Researcher: The target is rRNA adenine N(6)-methyltransferase, with this sequence: MLQKEVADRIAAPPGSKTYGILSVLVQAFYDVEYLFTVPPEVFNPPPKVNSAVIRCKRNEVTALDCDEKKFKMLVKTAFNQRRKTLRNALKSLTFATAPEEHLLTLRAERLSVADYVQITKCLAD

The starting minibinder is: MSEIFRRFQRMVRRIFELGSRADLRRAAREAGAEIMPSEKSFVLIYRPPEAPDEIYILFLALAQ

In silico complex, binder last:
Amino acid sequence: MLQKEVADRIAAPPGSKTYGILSVLVQAFYDVEYLFTVPPEVFNPPPKVNSAVIRCKRNEVTALDCDEKKFKMLVKTAFNQRRKTLRNALKSLTFATAPEEHLLTLRAERLSVADYVQITKCLAD
Amino acid sequence: MSEIFRRFQRMVRRIFELGSRADLRRAAREAGAEIMPSEKSFVLIYRPPEAPDEIYILFLALAQ
Repeated sequence: MLQKEVADRIAAPPGSKTYGILSVLVQAFYDVEYLFTVPPEVFNPPPKVNSAVIRCKRNEVTALDCDEKKFKMLVKTAFNQRRKTLRNALKSLTFATAPEEHLLTLRAERLSVADYVQITKCLAD
Repeated sequence: MSEIFRRFQRMVRRIFELGSRADLRRAAREAGAEIMPSEKSFVLIYRPPEAPDEIYILFLALAQ
């Protein structure tokens, strides 16, 4: 894994191709700002990949409005099948109430933290 | 640019000018930054004392 790639993923907004599990989990509690890339050419000897700097500022969320273990499991399940709609990606999960239809038509990278919280609330015990 | 950002920039520059992993780890600790353990990568975490809700993270790529 490239070092800049991890930073890009943490900072990626919903809808981007780099948005993933780590994006959702970090952004749930932090406002993330990508600060700068450090290209390999500025170092001697130069590394093979880019370095990167981000800033994480704790946001106002002290606790998720849902079960955190279910949230992490849901997010991981969705992104493990990111080329499928959430309806198909989440087939293995049992829901006590139906998630909103428009969310189920989306792929994992389109959903915000808040969207994942809402779906988590729908999961059966 | 904020003074915290400039301080972190200077710390990163100094760390890279030292040129070895042992020097990088030592310089990070002297600057009050944490190092996440990894044989293949180097993650430096800086928590500025004047902004306790902020974390600056360097994802360092080294030629090794």

Modeller: Every structure and every effect on binding here is computed rather than measured, and reflects how a prediction judges the interface.

Researcher: The first trial changes binder Leu60, on strand 3, which only grazes the target's Gln3 and Ser51. Is Leu60 to Ser harmful or helpful to the complex?

Modeller: Helpful, by prediction, and this becomes the baseline. Ser60 makes a hydrogen bond to target Ser51, although binder Ala61 loses its own backbone bond to that residue and its contacts with target Pro47 and Val49. A small polar side chain probably fits beside Ser51 more easily than a bulky, greasy one.

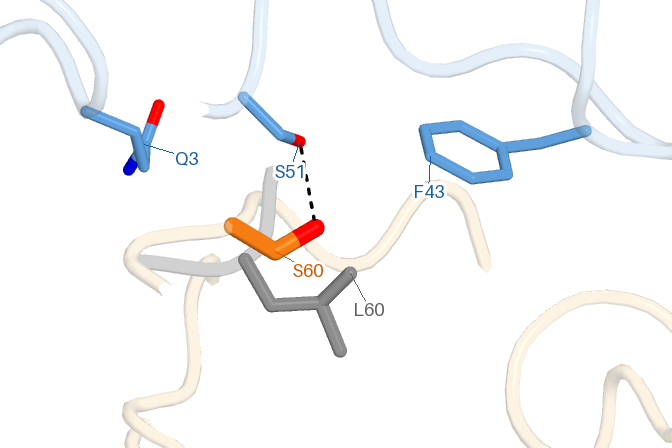
Binder Leu60 to Ser, with the old side chain in gray, the new one in orange, and target Gln3, Phe43 and Ser51 in blue. Throughout, dashed lines are the polar contacts of just the one model drawn; the description keeps to bonds found in a majority of the models.

Researcher: Binder Phe42, on strand 2, has no consistent contact with the target. If Phe42 to Gly went in, would the complex be more or less stable?

Modeller: Much less stable in the prediction, so Phe42 stays. Gly42 just brushes target Gln3. Binder Ala61 regains target Pro47 and Ser51, but Ser60 loses its hydrogen bond and binder Ala63 leaves target Pro45. The ring may support the binder's own fold, and glycine is generally poor at maintaining a strand.

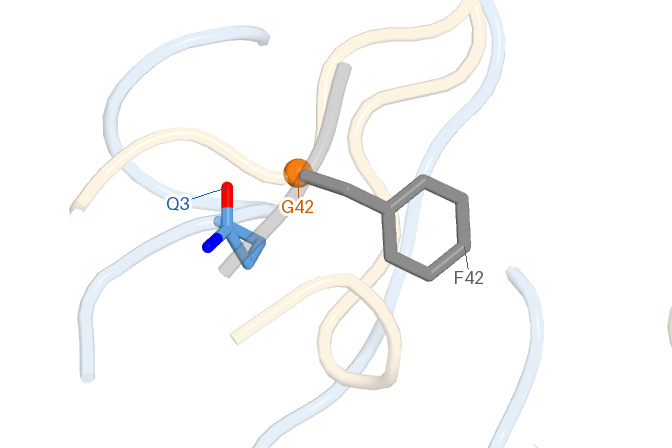
Binder Phe42 to Gly, shown with target Gln3.

Researcher: Binder Leu58, on strand 3, rests against target Val53. Give me a call on Leu58 to Glu: keep, cut, or indifferent?

Modeller: Cut; predicted binding worsens sharply. The variant cannot be placed reliably on the target, so its contacts are unknown. A likely cause is the cost of pulling a charged group out of water and setting it against a hydrophobic valine.

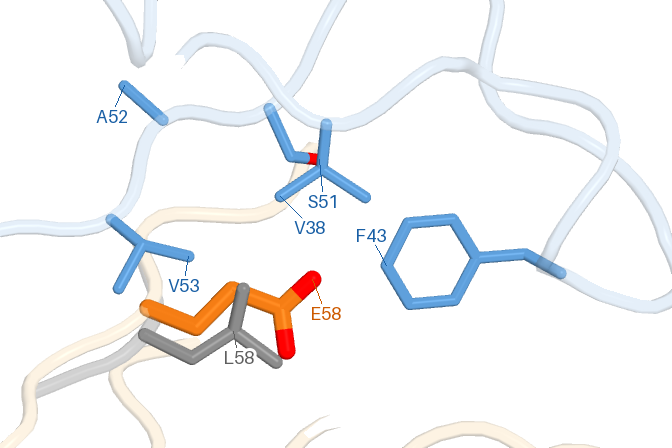
Binder Leu58 to Glu, with target Val38, Phe43, Ser51, Ala52 and Val53.

Researcher: Binder Glu17, on helix 1, makes no lasting contact with the target. Is the interaction likely to be reinforced by Glu17 to Ala?

Modeller: No, it is predicted to stay about as it is, and the baseline keeps Glu17. Ala17 lightly touches target Asn44, and a salt bridge appears between binder Glu54 and target Arg55, with no evident net benefit.

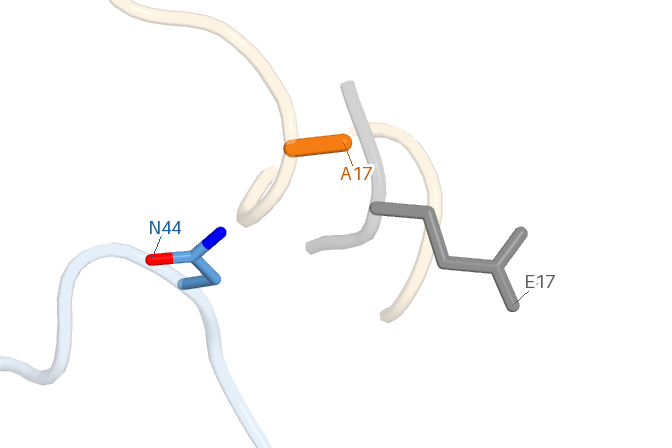
Binder Glu17 to Ala, beside target Asn44.

Researcher: Binder Phe16, also on helix 1, lies against target Phe43. Is Phe16 to Val harmful or helpful?

Modeller: Helpful, as computed, so Val16 joins Ser60 in the baseline. Valine still meets target Phe43, and binder Ala61 recovers its contact with target Pro47. An aromatic ring seems unnecessary here, and a smaller hydrophobic group may let the neighbouring parts of the binder settle more comfortably.

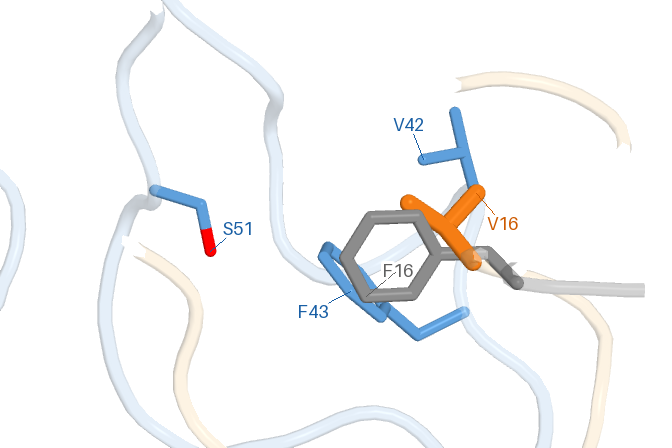
Binder Phe16 to Val, with target Val42, Phe43 and Ser51.

Researcher: In this baseline, binder Phe42 still has no regular partner on the target. Would Phe42 to Gly now make the complex more or less stable?

Modeller: Far less stable, according to the prediction, and the mutation is dropped. This time no dependable arrangement of the complex emerges. That again suggests a structural role: a residue can matter by holding the binding surface in shape.

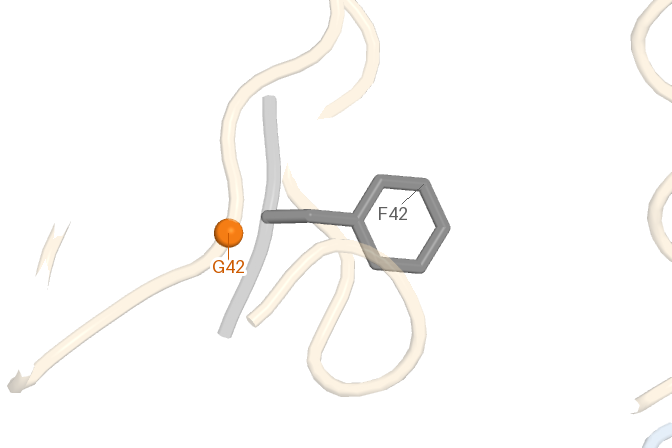
Binder Phe42 to Gly, with no target residue near enough to be drawn.

Researcher: Binder Ser60 now touches target Phe43 and hydrogen-bonds to target Ser51. What is your call on Ser60 to Tyr: keep, cut, or indifferent?

Modeller: Cut; modelled binding is much worse. Tyrosine reaches target Phe43 and Pro47 and hydrogen-bonds to the backbone of target Pro45, while binder Phe59 gains a backbone bond to target Ser51. But the serine's bond is gone, and binder Ala61 comes off Pro47. The large ring probably crowds this end of the strand, whatever contacts it adds.

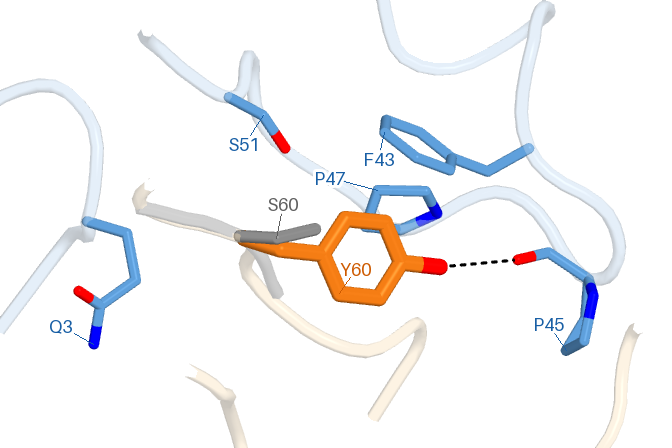
Binder Ser60 to Tyr, among target Gln3, Phe43, Pro45, Pro47 and Ser51.

Researcher: Take that same binder serine, next to target Phe43 and Ser51. Is the interaction likely to be reinforced by Ser60 to Leu, which restores the starting residue?

Modeller: No, it is predicted to be badly undermined, so serine remains. Leucine touches target Phe43, but its side chain cannot hydrogen-bond to Ser51. Binder Ser41 gains a hydrogen bond to target Gln3, and binder Ala61 picks up target Gln3 and Val49, without making up the loss. As in the first trial, the site appears to prefer something small and polar.

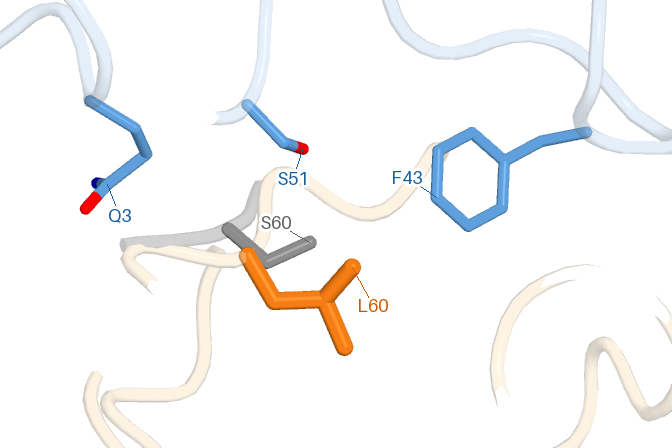
Binder Ser60 to Leu, with target Gln3, Phe43 and Ser51.

Researcher: Binder Phe8 reaches from helix 1 to target Val53. Is Phe8 to Ile harmful or helpful to the complex?

Modeller: Very harmful in the prediction, and Phe8 is retained. Isoleucine contacts target Phe36 instead of Val53, and binder Ile55 loses touch with target Tyr30. Being hydrophobic is apparently not enough, since the shorter, branched side chain may be unable to fill the ring's space over Val53.

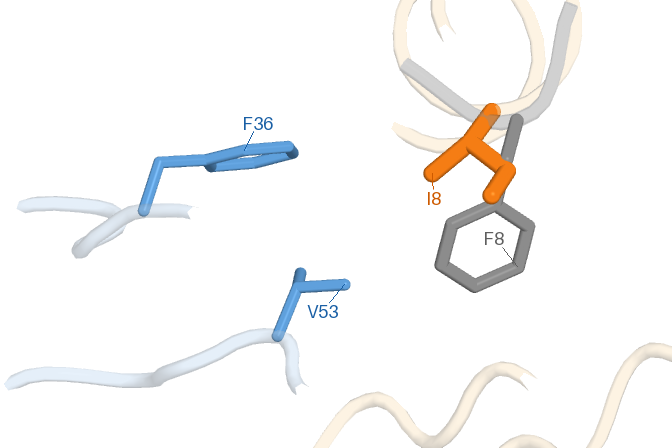
Binder Phe8 to Ile, with target Phe36 and Val53.

Researcher: Back to binder Leu58, which sits on target Val53. If Leu58 to Arg went in, would the complex be more or less stable?

Modeller: Much less stable, as modelled, so the baseline stands. Arginine keeps the Val53 contact, reaches target Phe43 and hydrogen-bonds to target Ser51. Meanwhile binder Ser60 loses its bond to Ser51, and binder Gln9 and Ala61 part from target Phe36 and Pro47, respectively. With both charges faring poorly, this patch probably needs a nonpolar partner.

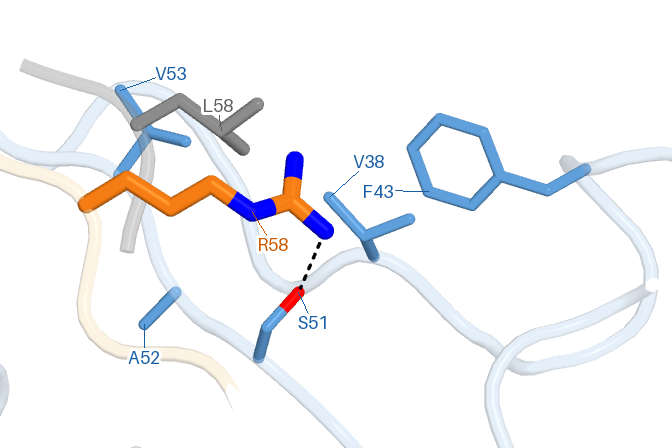
Binder Leu58 to Arg, with target Val38, Phe43, Ser51, Ala52 and Val53.

Researcher: Binder Tyr56, on strand 3, lies against target Leu35 and Arg55. Give me a call on Tyr56 to Arg: keep, cut, or indifferent?

Modeller: Cut; binding is expected to worsen greatly. There is no trustworthy placement from which to read new contacts. My inference is that the mutation removes a flat ring that covers Leu35 and brings a positive charge close to the target's own arginine.

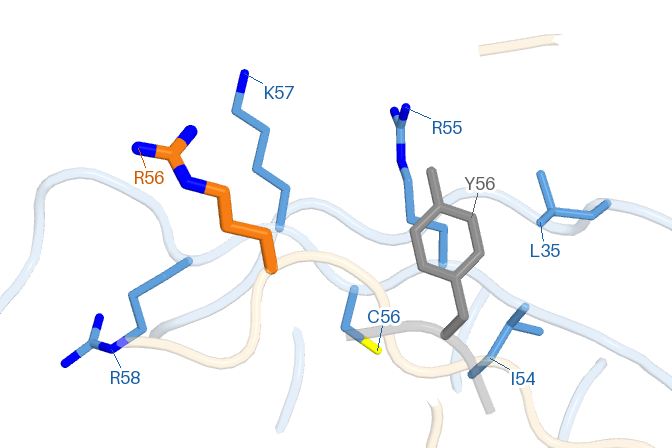
Binder Tyr56 to Arg, overlaid on the earlier design's pose, with target Leu35, Ile54, Arg55, Cys56, Lys57 and Arg58.

Researcher: Binder Phe59, on strand 3, nestles among target Gln3, Val6, Ala7, Ile10 and Ile54, and its backbone pairs with that of target Ala52. Is Phe59 to Thr likely to reinforce the interaction?

Modeller: No, the prediction has it severely undermined, and Phe59 stays. The binder's position becomes uncertain. Threonine generally suits strands, but it is probably too small and polar to fill this largely hydrophobic pocket between the target's helix and strand.

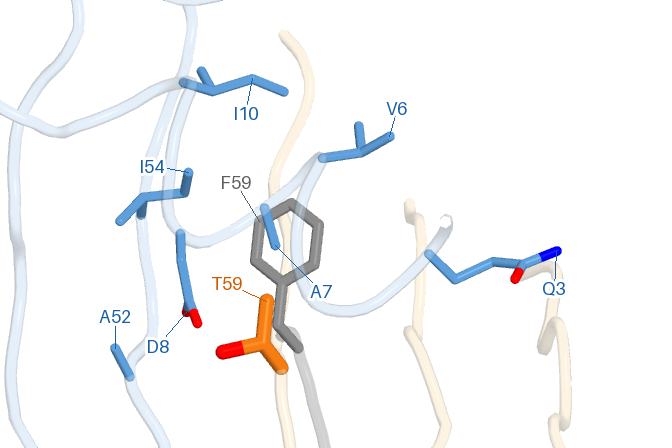
Binder Phe59 to Thr, with target Gln3, Val6, Ala7, Asp8, Ile10, Ala52 and Ile54.

Researcher: Binder Val16 contacts target Phe43. Is Val16 to Leu harmful or helpful?

Modeller: Neither; the computed effect is roughly neutral, so valine carries on. Leucine holds on to target Phe43 and extends to target Val38, with no clear advantage. Either aliphatic side chain seems to cover this patch adequately.

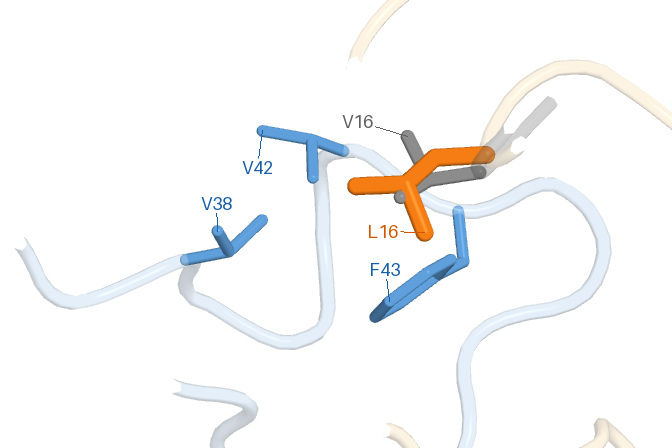
Binder Val16 to Leu, with target Val38, Val42 and Phe43.

Researcher: Binder Leu62, in the loop after strand 3, only skims target Pro47. With Leu62 to Val, would the complex be more or less stable?

Modeller: Less stable, by prediction, so Leu62 is kept. Valine leans on target Phe43. Binder Ala61 gains target Val49 and a backbone bond to target Ser51, and binder Ser41 bonds to target Gln3. However, binder Ser60 loses its hydrogen bond and binder Ala63 leaves target Pro45. Branching next to the backbone may shift the tail unfavorably, though the contacts alone do not settle it.

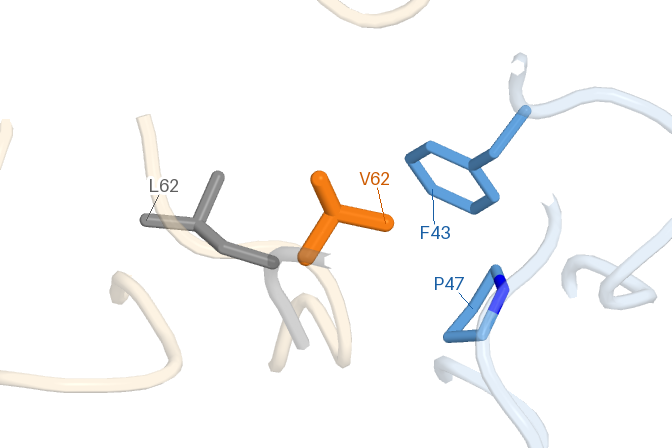
Binder Leu62 to Val, with target Phe43 and Pro47.

Researcher: Binder Ala61, at the end of strand 3, touches target Pro47. For Ala61 to Ile, is it keep, cut, or indifferent?

Modeller: Cut; predicted binding worsens. Isoleucine retains Pro47 and adds target Gln3 and Val49, so the contacts do not explain the decline. Its bulk may be awkward to accommodate against the target's loop.

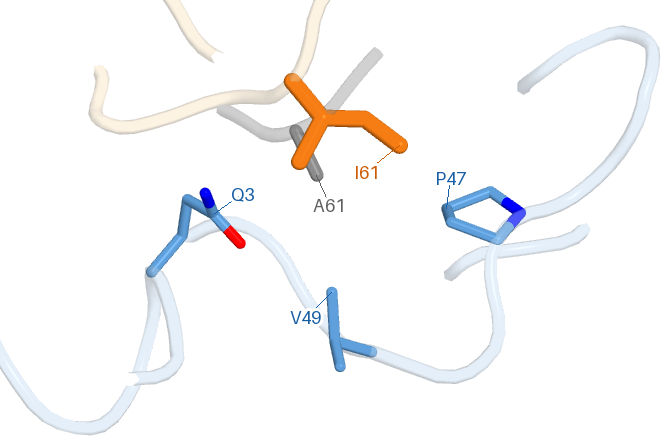
Binder Ala61 to Ile, with target Gln3, Pro47 and Val49.

Researcher: Binder Glu17 now makes glancing contact with target Val42 and Asn44. Is the interaction likely to be reinforced by Glu17 to Thr?

Modeller: Yes, it is predicted to be reinforced, and Thr17 enters the baseline. Threonine touches the same residues just as lightly, while the hydrogen bond to target Ser51 passes from binder Ser60 to the backbone of Ala61. The cause of the gain is unclear. Losing the charge is unlikely to be the whole answer, because alanine here is neutral, albeit on an earlier baseline.

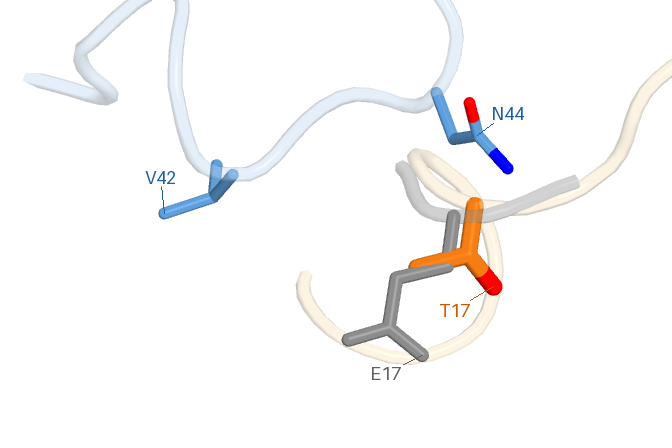
Binder Glu17 to Thr, with target Val42 and Asn44.

Researcher: That leaves binder Ser60 only brushing target Gln3, Phe43 and Ser51. In this setting, is Ser60 to Tyr harmful or helpful?

Modeller: Strongly harmful, as computed, and the baseline is unchanged. Tyrosine meets target Phe43 and binder Phe59 gains a backbone bond to target Ser51, but binder Ala61 loses both its Ser51 bond and its contact with target Pro47. Serine is preferred even without its own bond to the target, which suggests that its small size matters.

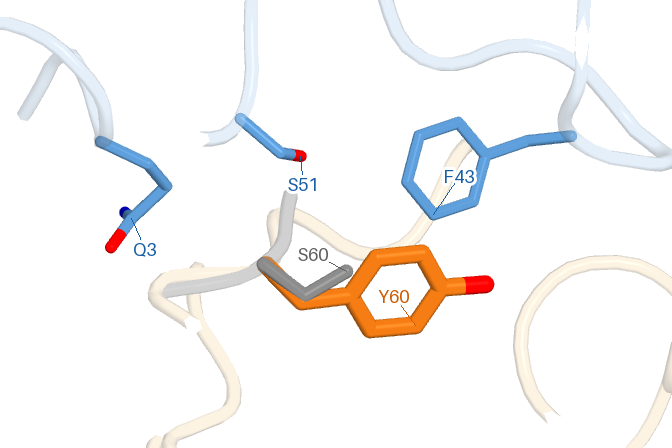
Binder Ser60 to Tyr, with target Gln3, Phe43 and Ser51.

Researcher: Which design comes out best overall?

Modeller: The one carrying Leu60 to Ser, Phe16 to Val and Glu17 to Thr. It ranks far above the start in predicted binding, and its interface is modelled with confidence. Its sequence is: MSEIFRRFQRMVRRIVTLGSRADLRRAAREAGAEIMPSEKSFVLIYRPPEAPDEIYILFSALAQ

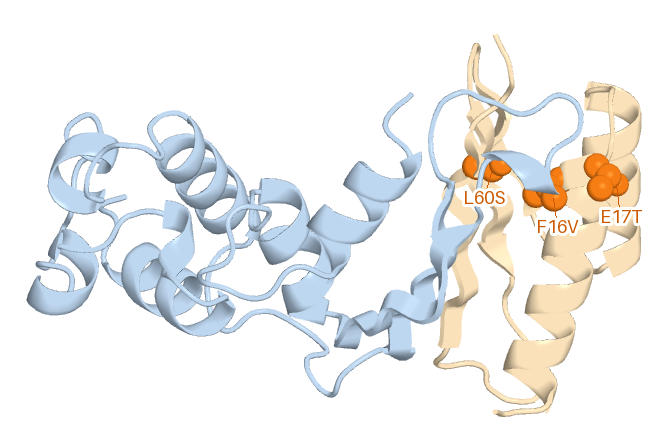
The whole final complex, with the target in pale blue, the binder in pale orange, and side chains that differ from the start as orange spheres.

Researcher: So what does this target want from a binder?

Modeller: The predictions favor a strand that pairs with the target's own, with backbone hydrogen bonds from binder Asp53, Ile55, Ile57 and Phe59 to target Arg58, Cys56, Ile54 and Ala52, respectively. Along it they favor large hydrophobic or aromatic side chains: Phe59 in the pocket by target Val6, Ile10 and Ile54, Leu58 on target Val53, and Tyr56 over target Leu35 and Arg55.

On the binder's helix, they favor the ring of Phe8 at target Val53, valine or leucine at position 16 against target Phe43, and threonine at 17. Binder Phe5 and Gln9 also contact target Phe36, though no trial varies them. Near target Ser51 and the proline-rich loop, small residues do best, with serine at binder position 60 and alanine at 61, followed by leucine rather than valine at 62.

The changes to avoid in the binder are a charge at 58, arginine at 56, smaller replacements for the rings at 8 and 59, bulk at 60 or 61, and glycine in place of Phe42, which probably supports the fold. Added contacts do not by themselves mean better predicted binding; each side chain's size and chemistry need to suit its site.